User: The target is the (S)-ureidoglycine aminohydrolase cupin domain-containing protein from Lactuca.

Target sequence: MASLIISPPLISSSKRTKPEFKTSHSSTHGGGMIISMQRPLEEIYSIRVEKNVSKERLSELGVSKWSTWKTGKCNVPWDWHVDQLVYIEEGEVRVVPEGSERHMSFVAGDLVRYPKWFEADLWFNGYYQERYSFRAYGDD

Starting nanobody, numbered sequentially along the chain: EVQLVESGGGQVETGGSLRLSCQASGSTSSINDMAWFRQRPGKEREFVATISRSGLDITYGSSVKGRFTISRDNAKSTVYLQMNSLKPEDTAVYYCYAVLSLGKSWGQGTQVTVSS

Predicted structure:
């Protein structure tokens, strides 16, 4: 199960400095239509995503040994205190980073790595099931 | 609602060992993964170890791998941290952490002090 979004009560706050970018920026020029170049949220927030992950990849990661988490329709805020690797088995999560007006969407077949210190609102519009494992490498 | 209480902290010399325990109470059937974090003086809280409910998925922080061992006894709703080959850098408040079916819980912490 993913780390749930409910804020911890007493000693949850970590003092680690958040990544310095949480916003999208665009620039617009005169002299014609220029579509604003927005960086993908995954890039801004260092979210790694593999789409349509193969059975071989899942076996290599040992996903069958990971914990399972399930939910229905809900909205929960979350902050990560350790990297979390998530394989989505069913459903969709919409991830709205703290401070952003945009979202990322991840669906069944996706393998997602949420980094330590990431904060977001998670939105589930129906039944959702994932496998997850906490990962420490890359703490530095 | 789950309450976590750590014990087993104390003072020990470099090279020594300690065993931490964390007893959960309340709605313990809702507990999934359990973990240890620590906060060293002047540092951010950092991940130490986690263990899944089944015990089949265990992960360690790089600074403690090979020296610390996490284990759990689900019948007692307890997670343990065996800390061997302790170093002054391991001096910290150690916090128990539990992932629940809905939400998470933190303990109040136990002090570990490793003297030179």
């Amino acid at each position: 199960m993913a780390s749930l979004i409910i804020s911890p009560p007493l000693i949850s706050s970590s003092k680690r400095t958040k990544p310095e970018f949480k916003t999208s920026h665009s620039s617009t020029h005169g002299g014609g239509m220029i579509i604003s170049m927005q960086r993908p949220l995954e890039e801004i927030y260092s979210i790694r995503v593999e789409k349509n992950v193969s059975k071989e990849r899942l076996s290599e990661l040992g996903v069958s040994k990971w914990s399972t988490w399930k939910t229905g329709k809900c909205n929960v805020p979350w902050d990560w205190h350790v990297d979390q690797l998530v394989y989505i088995e069913e459903g969709e999560v919409r991830v709205v980073p703290e401070g952003s007006e945009r979202h990322m969407s991840f669906v069944a077949g996706d393998l997602v790595r949420y980094p330590k210190w990431f904060e977001a609102d998670l939105w589930f519009n129906g039944y959702y099931q994932e496998r997850y494992s906490f990962r420490a490498y890359g703490d530095d | 609602e789950v309450q976590l209480v750590e014990s087993g902290g104390g003072q020990v010399e470099t090279g020594g060992s300690l065993r931490l325990s964390c007893q959960a109470s309340g709605s313990t059937s809702s507990i999934n993964d359990m973990a240890w974090f620590r906060q060293r003086p002047g540092k951010e809280r950092e991940f130490v170890a986690t263990i899944s409910r089944s015990g089949l998925d265990i992960t360690y922080g790089s600074s403690v791998k090979g020296r610390f061992t996490i284990s759990r006894d689900n019948a007692k709703s307890t997670v343990y941290l065996q800390m061997n080959s302790l170093k002054p850098e391991d001096t910290a408040v150690y916090y128990c952490y539990a992932v629940l079916s809905l939400g998470k819980s933190w303990g109040q912490g136990t002090q570990v002090t490793v003297s030179s």

Model: Every structure described here, and every gain, loss or unchanged result, is computed rather than measured.

User: What does Ser52→Arg in the binder's CDR2 do in the first round?

Model: It ranks far worse than the starting design, which remains the baseline. Ser52 only grazes target Ser67, and with arginine the binder has no reliable placement. A long, charged side chain may not fit here, but there are no new contacts to confirm that.

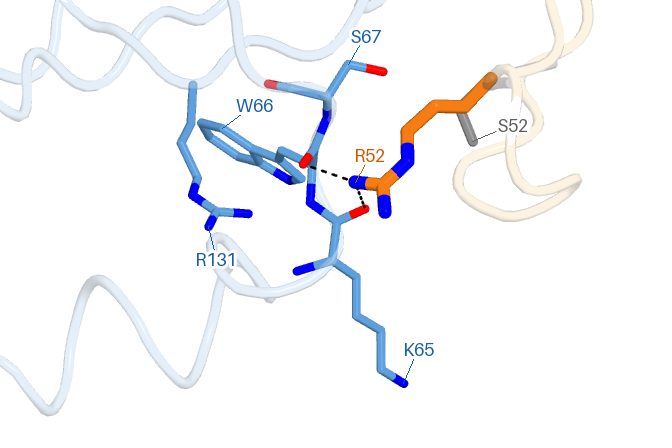
Ser52→Arg near target Lys65, Trp66 and Ser67, with the old side chain gray, the new one orange and target residues blue. Throughout, dashed lines are the polar contacts of just the one model drawn; a bond that most other predictions lack is treated as absent in the text.

User: What about Asp57→Ile and Thr59→Val in CDR2, with Lys104→Tyr in CDR3?

Model: Computed binding goes down sharply, so the baseline stays. Asp57 normally hydrogen-bonds to target Ser133, and Thr59 to the backbone of target Phe134. Lys104 lies against target Trp78, forms a salt bridge with target Asp79 and bonds to its backbone. The variant has no dependable pose. Losing these polar links is a plausible cause, though no replacement can be singled out.

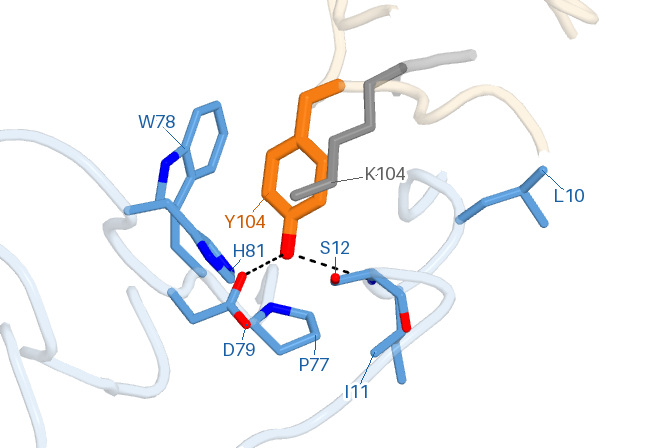
Lys104→Tyr beside target Trp78, Asp79 and His81.

User: How do Tyr97→Trp, Leu102→Asn and Lys104→Arg fare in CDR3?

Model: Together they are predicted to be harmless, but bring no clear gain and are not kept. As the pose shifts, position 97 goes from brushing target Trp78 to resting on Phe134, while 102 still only skims the target's N-terminus. Arg104 keeps the Trp78 contact and the bond to Asp79's backbone but loses the salt bridge. Gains and losses may cancel.

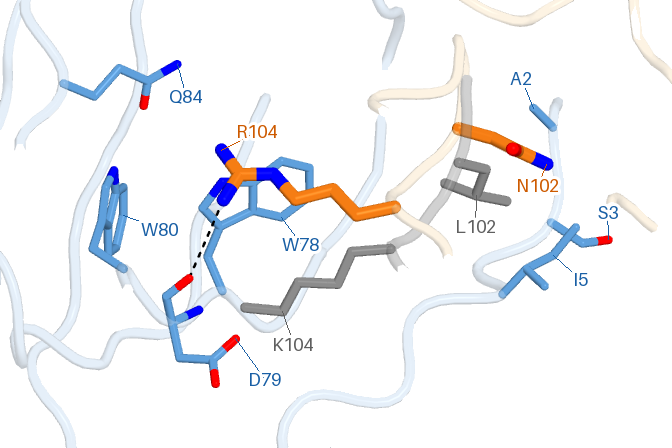
Lys104→Arg and Leu102→Asn with target Ser3, Ile5, Trp78 and Asp79.

User: And Asn32→Ser in CDR1, with Ser52→Lys and Thr59→Pro?

Model: This variant is predicted to bind far more weakly and is dropped. Asn32 and Ser52 make only glancing contacts in the baseline, whereas Thr59 bonds to the target's backbone. No trustworthy pose emerges. Proline lacks both a hydroxyl and a backbone NH, so it could break that bond, although lysine at 52 may also be responsible.

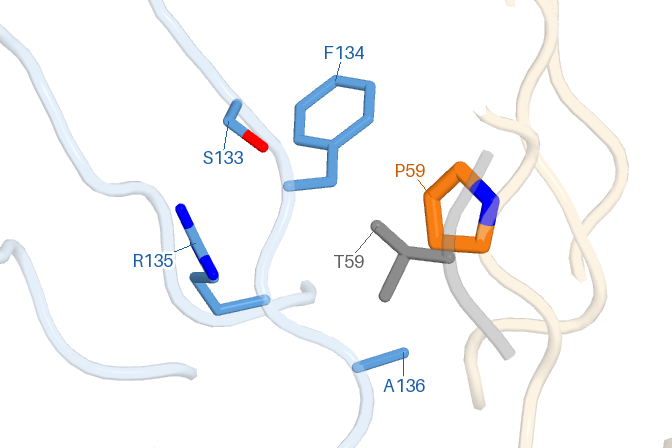
Thr59→Pro beside target Ser133, Phe134 and Arg135.

User: What happens with Asp33→Ala, Val99→Phe and Lys104→Arg?

Model: The modelled interaction gets much weaker, and the baseline holds. Asp33 in CDR1 hydrogen-bonds to target Ser67 and Tyr132 and sits against Tyr132 and Phe134, while Val99 in CDR3 also meets Phe134. The variant cannot be placed reliably. Since Arg104 is tolerated in another combination, the likelier causes are losing Asp33's bonds or crowding at 99.

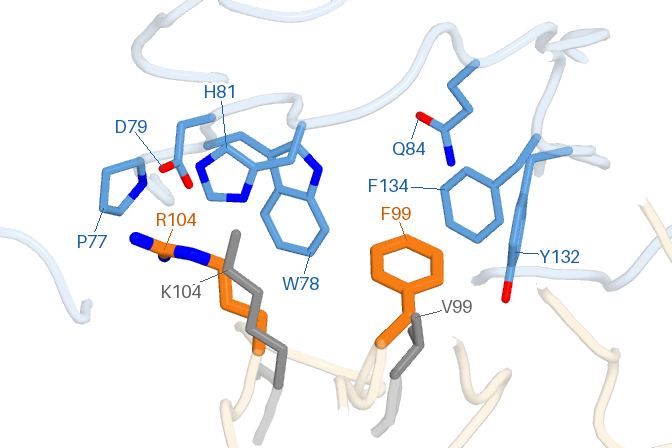
Lys104→Arg and Val99→Phe with target Trp78, Asp79, Tyr132 and Phe134.

User: What about Asn32→Gln, Asp33→Asn and Asp57→Ser?

Model: They are predicted to be very harmful and are discarded. No convincing pose remains, although all the new side chains are polar. The aspartates' bonds to target Ser67, Tyr132 and Ser133 may depend on their carboxylates, but this round cannot separate that from the change at 32.

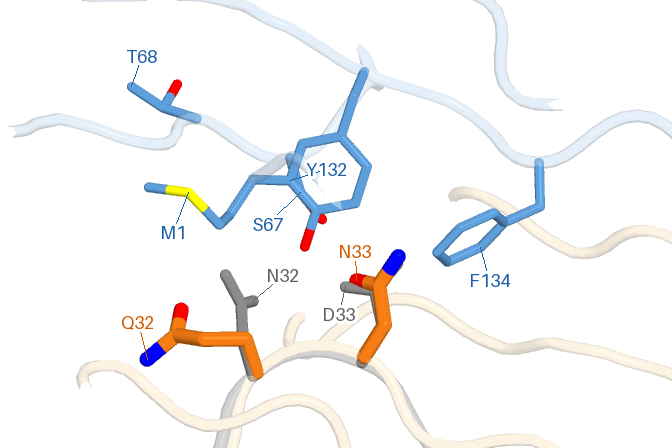
Asp33→Asn and Asn32→Gln, laid onto the earlier design's pose, near target Ser67, Thr68, Tyr132 and Phe134.

User: What does Asp57→Ala do alone?

Model: Computed binding goes down, so Asp57 stays. Alanine loses the hydrogen bond to target Ser133 and merely brushes Lys65. The pose shifts, and binder Asp33 loses its packing against Phe134. Binder Asn32 gains a bond to the backbone of target Thr68, and binder Phe47 reaches Phe134, but these apparently do not compensate. Asp57 probably helps align the binder on this strand.

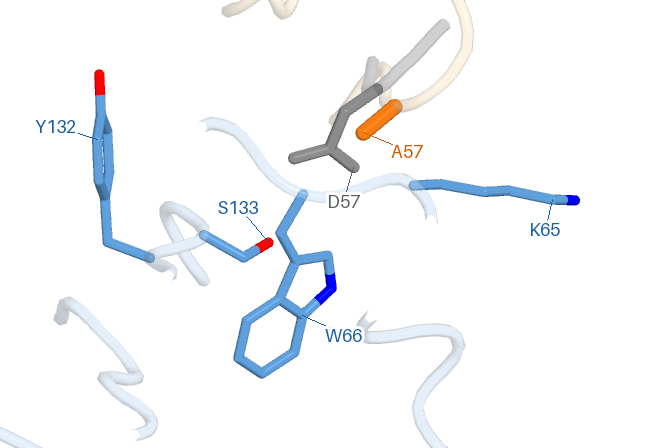
Asp57→Ala near target Lys65, Trp66 and Ser133.

User: How about Asn32→Asp, Ser52→Gly and Lys104→Ser?

Model: The combination ranks far worse, leaving the baseline unchanged. There is no reliable pose to inspect. Serine is probably too short to reproduce Lys104's contacts with target Trp78 and Asp79, though the added charge at 32 or flexibility at 52 could contribute.

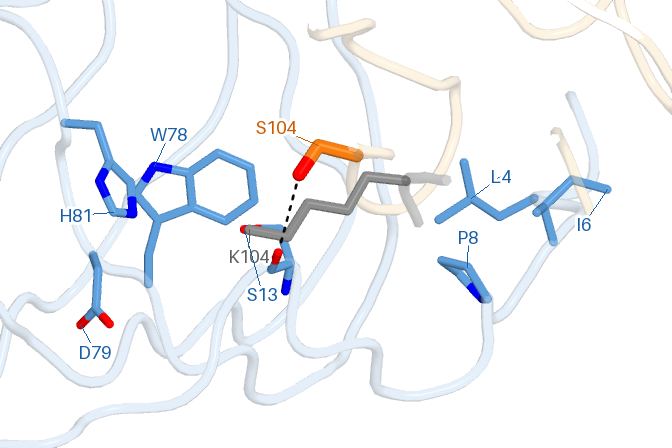
Lys104→Ser beside target Trp78, Asp79 and His81.

User: What comes of Val99→Tyr, Gly103→Ser and Lys104→Gln?

Model: The modelled interaction gets stronger, and this becomes the baseline. In a shifted pose, Tyr99 retains valine's contact with target Phe134, and position 103 trades a faint touch on target Leu4 for one on Trp78. Gln104 still lies against Trp78 and bonds to Asp79's backbone, with a hydrogen bond to Asp79's side chain replacing the salt bridge. A positive charge therefore seems unnecessary at 104, though the gain belongs to the whole set.

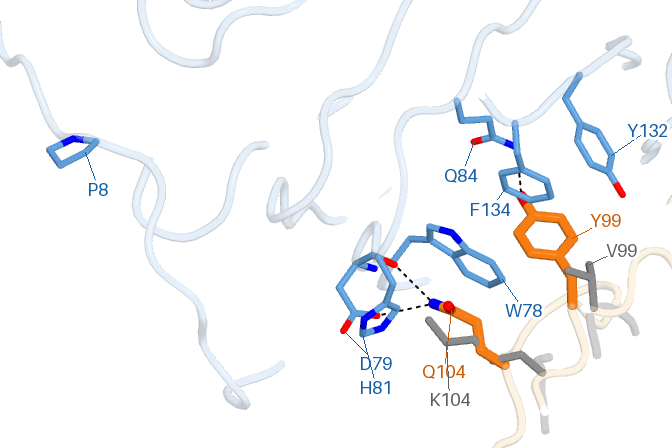
Lys104→Gln and Val99→Tyr with target Trp78, Asp79 and Phe134.

User: And Leu56→Glu in CDR2?

Model: It ranks about the same and is not adopted. Leucine only grazes target Lys65 in this baseline, while glutamate settles against that helix residue as the pose shifts. The charges are complementary, but such pairings often add little when exposed to water, which may apply here.

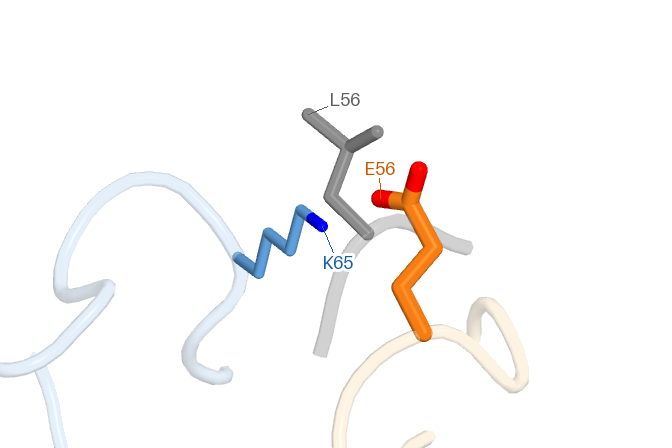
Leu56→Glu beside target Lys65.

User: What about Ser52→His, Tyr99→Met and Gln104→Trp?

Model: The design is predicted to bind much more weakly, so the baseline stands. His52 now presses on target Ser67, Met99 reaches Trp78 and Tyr132 as well as Phe134, and Trp104 lies against Trp78, Asp79 and His81. However, the hydrogen bonds to Asp79 disappear, the pose moves, and binder Thr59 loses contact with target Arg135. Extra packing seems a poor substitute for well-matched polar bonds.

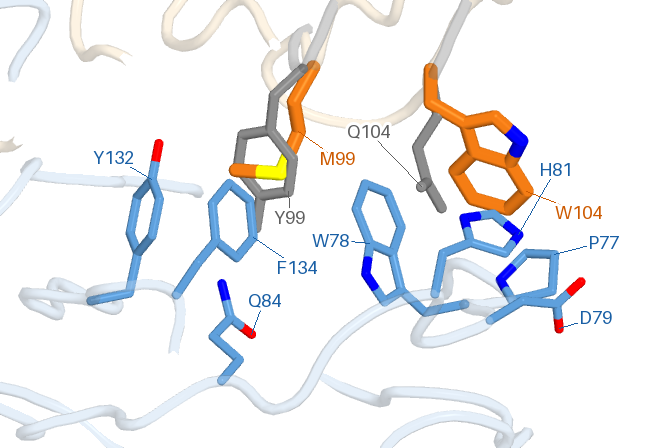
Tyr99→Met and Gln104→Trp, with the old binder laid onto the new pose, near target Trp78, Asp79, His81 and Phe134.

User: How does Leu102→Phe fare?

Model: It is predicted to bind more tightly and joins the baseline. Leu102 by now rests on target Val76. Phenylalanine keeps that contact and extends to target Trp69 and Thr71, although the pose shifts and binder Thr59 loses its Arg135 contact. This replacement stands alone, so it earns the credit: a broad aromatic ring probably covers this largely hydrophobic strand surface better.

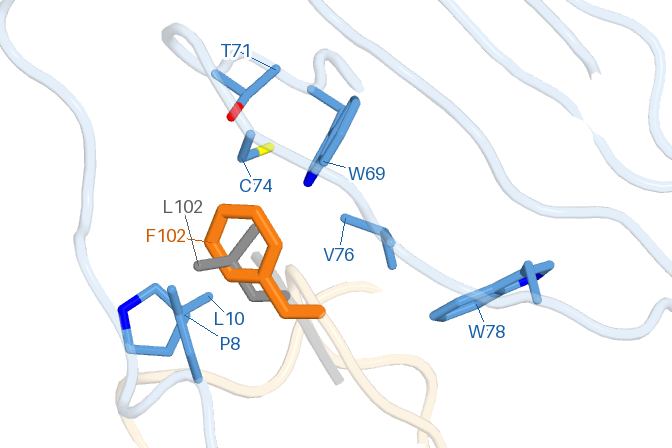
Leu102→Phe among target Trp69, Thr71 and Val76.

User: What happens with Leu56→Glu, Tyr99→Leu and Ser101→Pro?

Model: Computed binding goes up, and all three enter the baseline. Going into this round, Tyr99 contacts target Trp78, Tyr132 and Phe134 and hydrogen-bonds to Gln84. Leucine keeps the aromatic contacts without that bond. Pro101 preserves serine's backbone bond to target Trp69, and position 56 loosens from packing against Lys65 to skimming it. With the pose shift, the backbone of framework Arg45 gains a bond to target Lys116. Proline may steady CDR3 and leucine may suit the aromatic cluster, but neither effect is isolated.

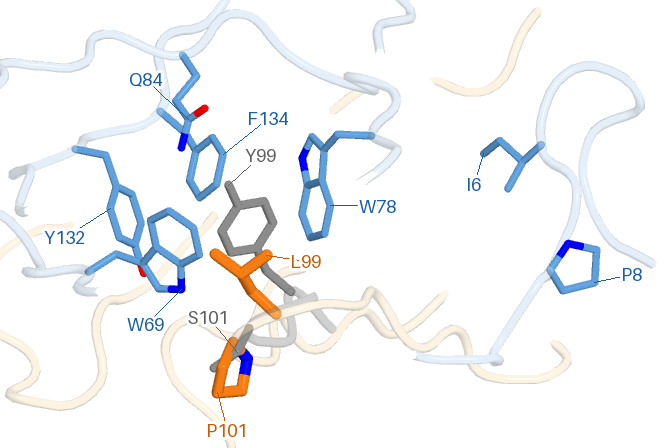
Tyr99→Leu and Ser101→Pro with target Trp69, Trp78, Tyr132 and Phe134.

User: And Glu56→Asp?

Model: Computed binding is essentially unchanged, so Glu56 stays. Either acid only brushes target Lys65, which suggests that this position matters little. Binder Phe102 picks up a contact with target Pro8, without evident benefit.

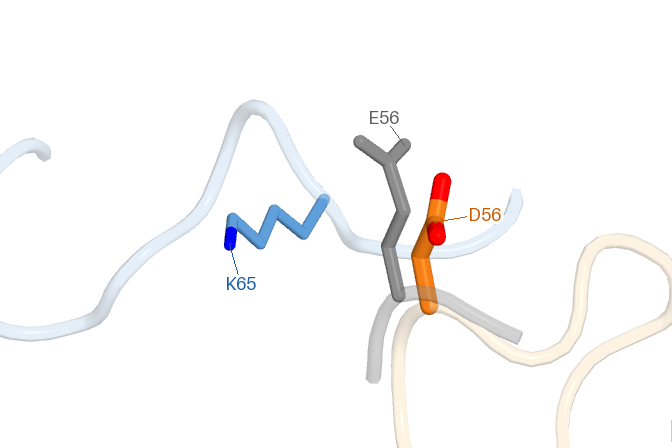
Glu56→Asp beside target Lys65.

User: What does Phe102→Asp do?

Model: It is predicted to be harmful, and Phe102 is retained. The packing against target Trp69, Thr71 and Val76 gives way to faint touches on Val76 and Trp78 in a shifted pose. A short, charged side chain probably cannot cover this patch and is costly to remove from water.

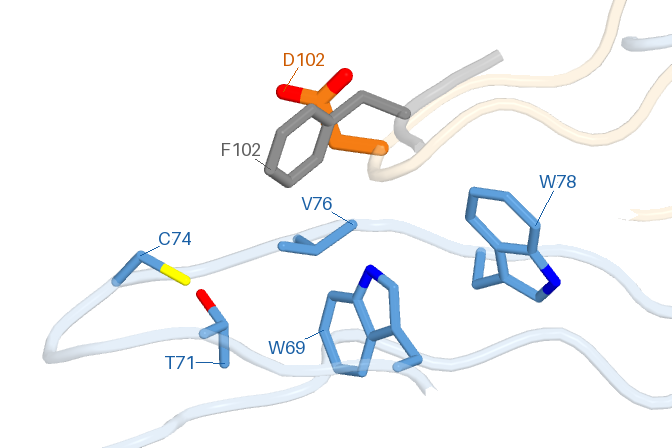
Phe102→Asp among target Trp69, Thr71, Val76 and Trp78.

User: What about Phe102→His, Ser103→Gly and Gln104→Asp?

Model: The modelled interaction gets far weaker, and the baseline is kept. The pose shifts, and neither His102 nor Gly103 holds a consistent target contact. Asp104 only grazes target His81, losing glutamine's packing on Trp78 and its bonds to Asp79. Aspartate may be too short and may repel Asp79, while losing the phenyl ring probably adds to the damage.

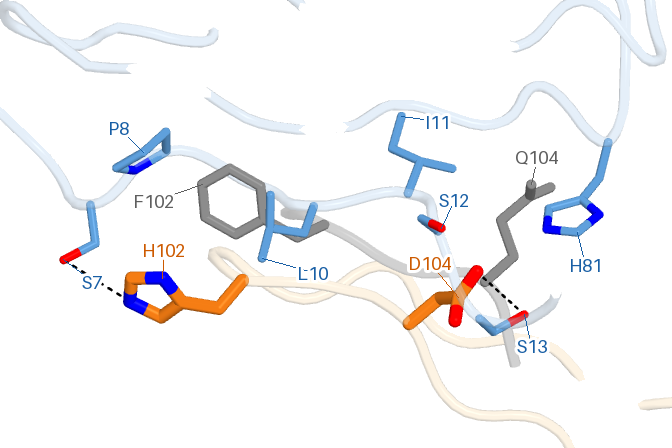
Phe102→His and Gln104→Asp near target Pro8, Leu10, Ile11 and His81.

User: Which design is best overall?

Model: The baseline carrying Leu56→Glu, Val99→Leu, Ser101→Pro, Leu102→Phe, Gly103→Ser and Lys104→Gln. It ranks far better than the start, and its interface is predicted with confidence.

Its sequence is: EVQLVESGGGQVETGGSLRLSCQASGSTSSINDMAWFRQRPGKEREFVATISRSGEDITYGSSVKGRFTISRDNAKSTVYLQMNSLKPEDTAVYYCYALLPFSQSWGQGTQVTVSS

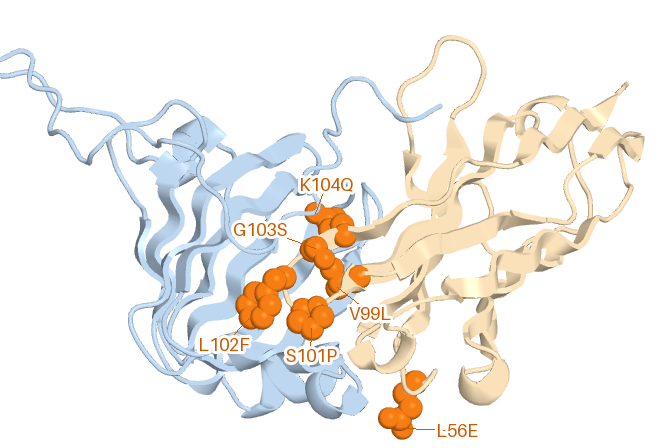
The whole final complex, with the target pale blue, the binder pale orange and side chains that differ from the start as orange spheres.

User: What does this target want from a binder?

Model: The predictions favor hydrophobic packing on the target's aromatic-rich strands, held in place by hydrogen bonds. In CDR3, that means leucine at 99 against target Trp78, Tyr132 and Phe134, and phenylalanine at 102 over Trp69, Thr71 and Val76. Position 101 bonds to Trp69 through its backbone and accepts proline. Position 104 suits a long polar side chain, such as glutamine, that can lie along Trp78 and bond to Asp79.

Elsewhere, they favor keeping binder Asp33 for target Ser67 and Tyr132, Asp57 for Ser133, and Thr50 and Thr59 against Phe134. Single replacements directly support Asp57 and Phe102, whereas the other preferences rest on combinations or contacts. The binder's framework also takes part, though it is never varied: Phe37, Phe47 and Trp106 cover target His81, Val82 and Ala136, while Glu44 and Arg45 meet target Trp117 and Lys116.

Position 56 tolerates leucine or either acid. The predictions disfavor alanine at 57 and aspartate at 102 and, less certainly, bulky residues at 52, replacing Asp33 or Thr59, and short or aromatic side chains at 104.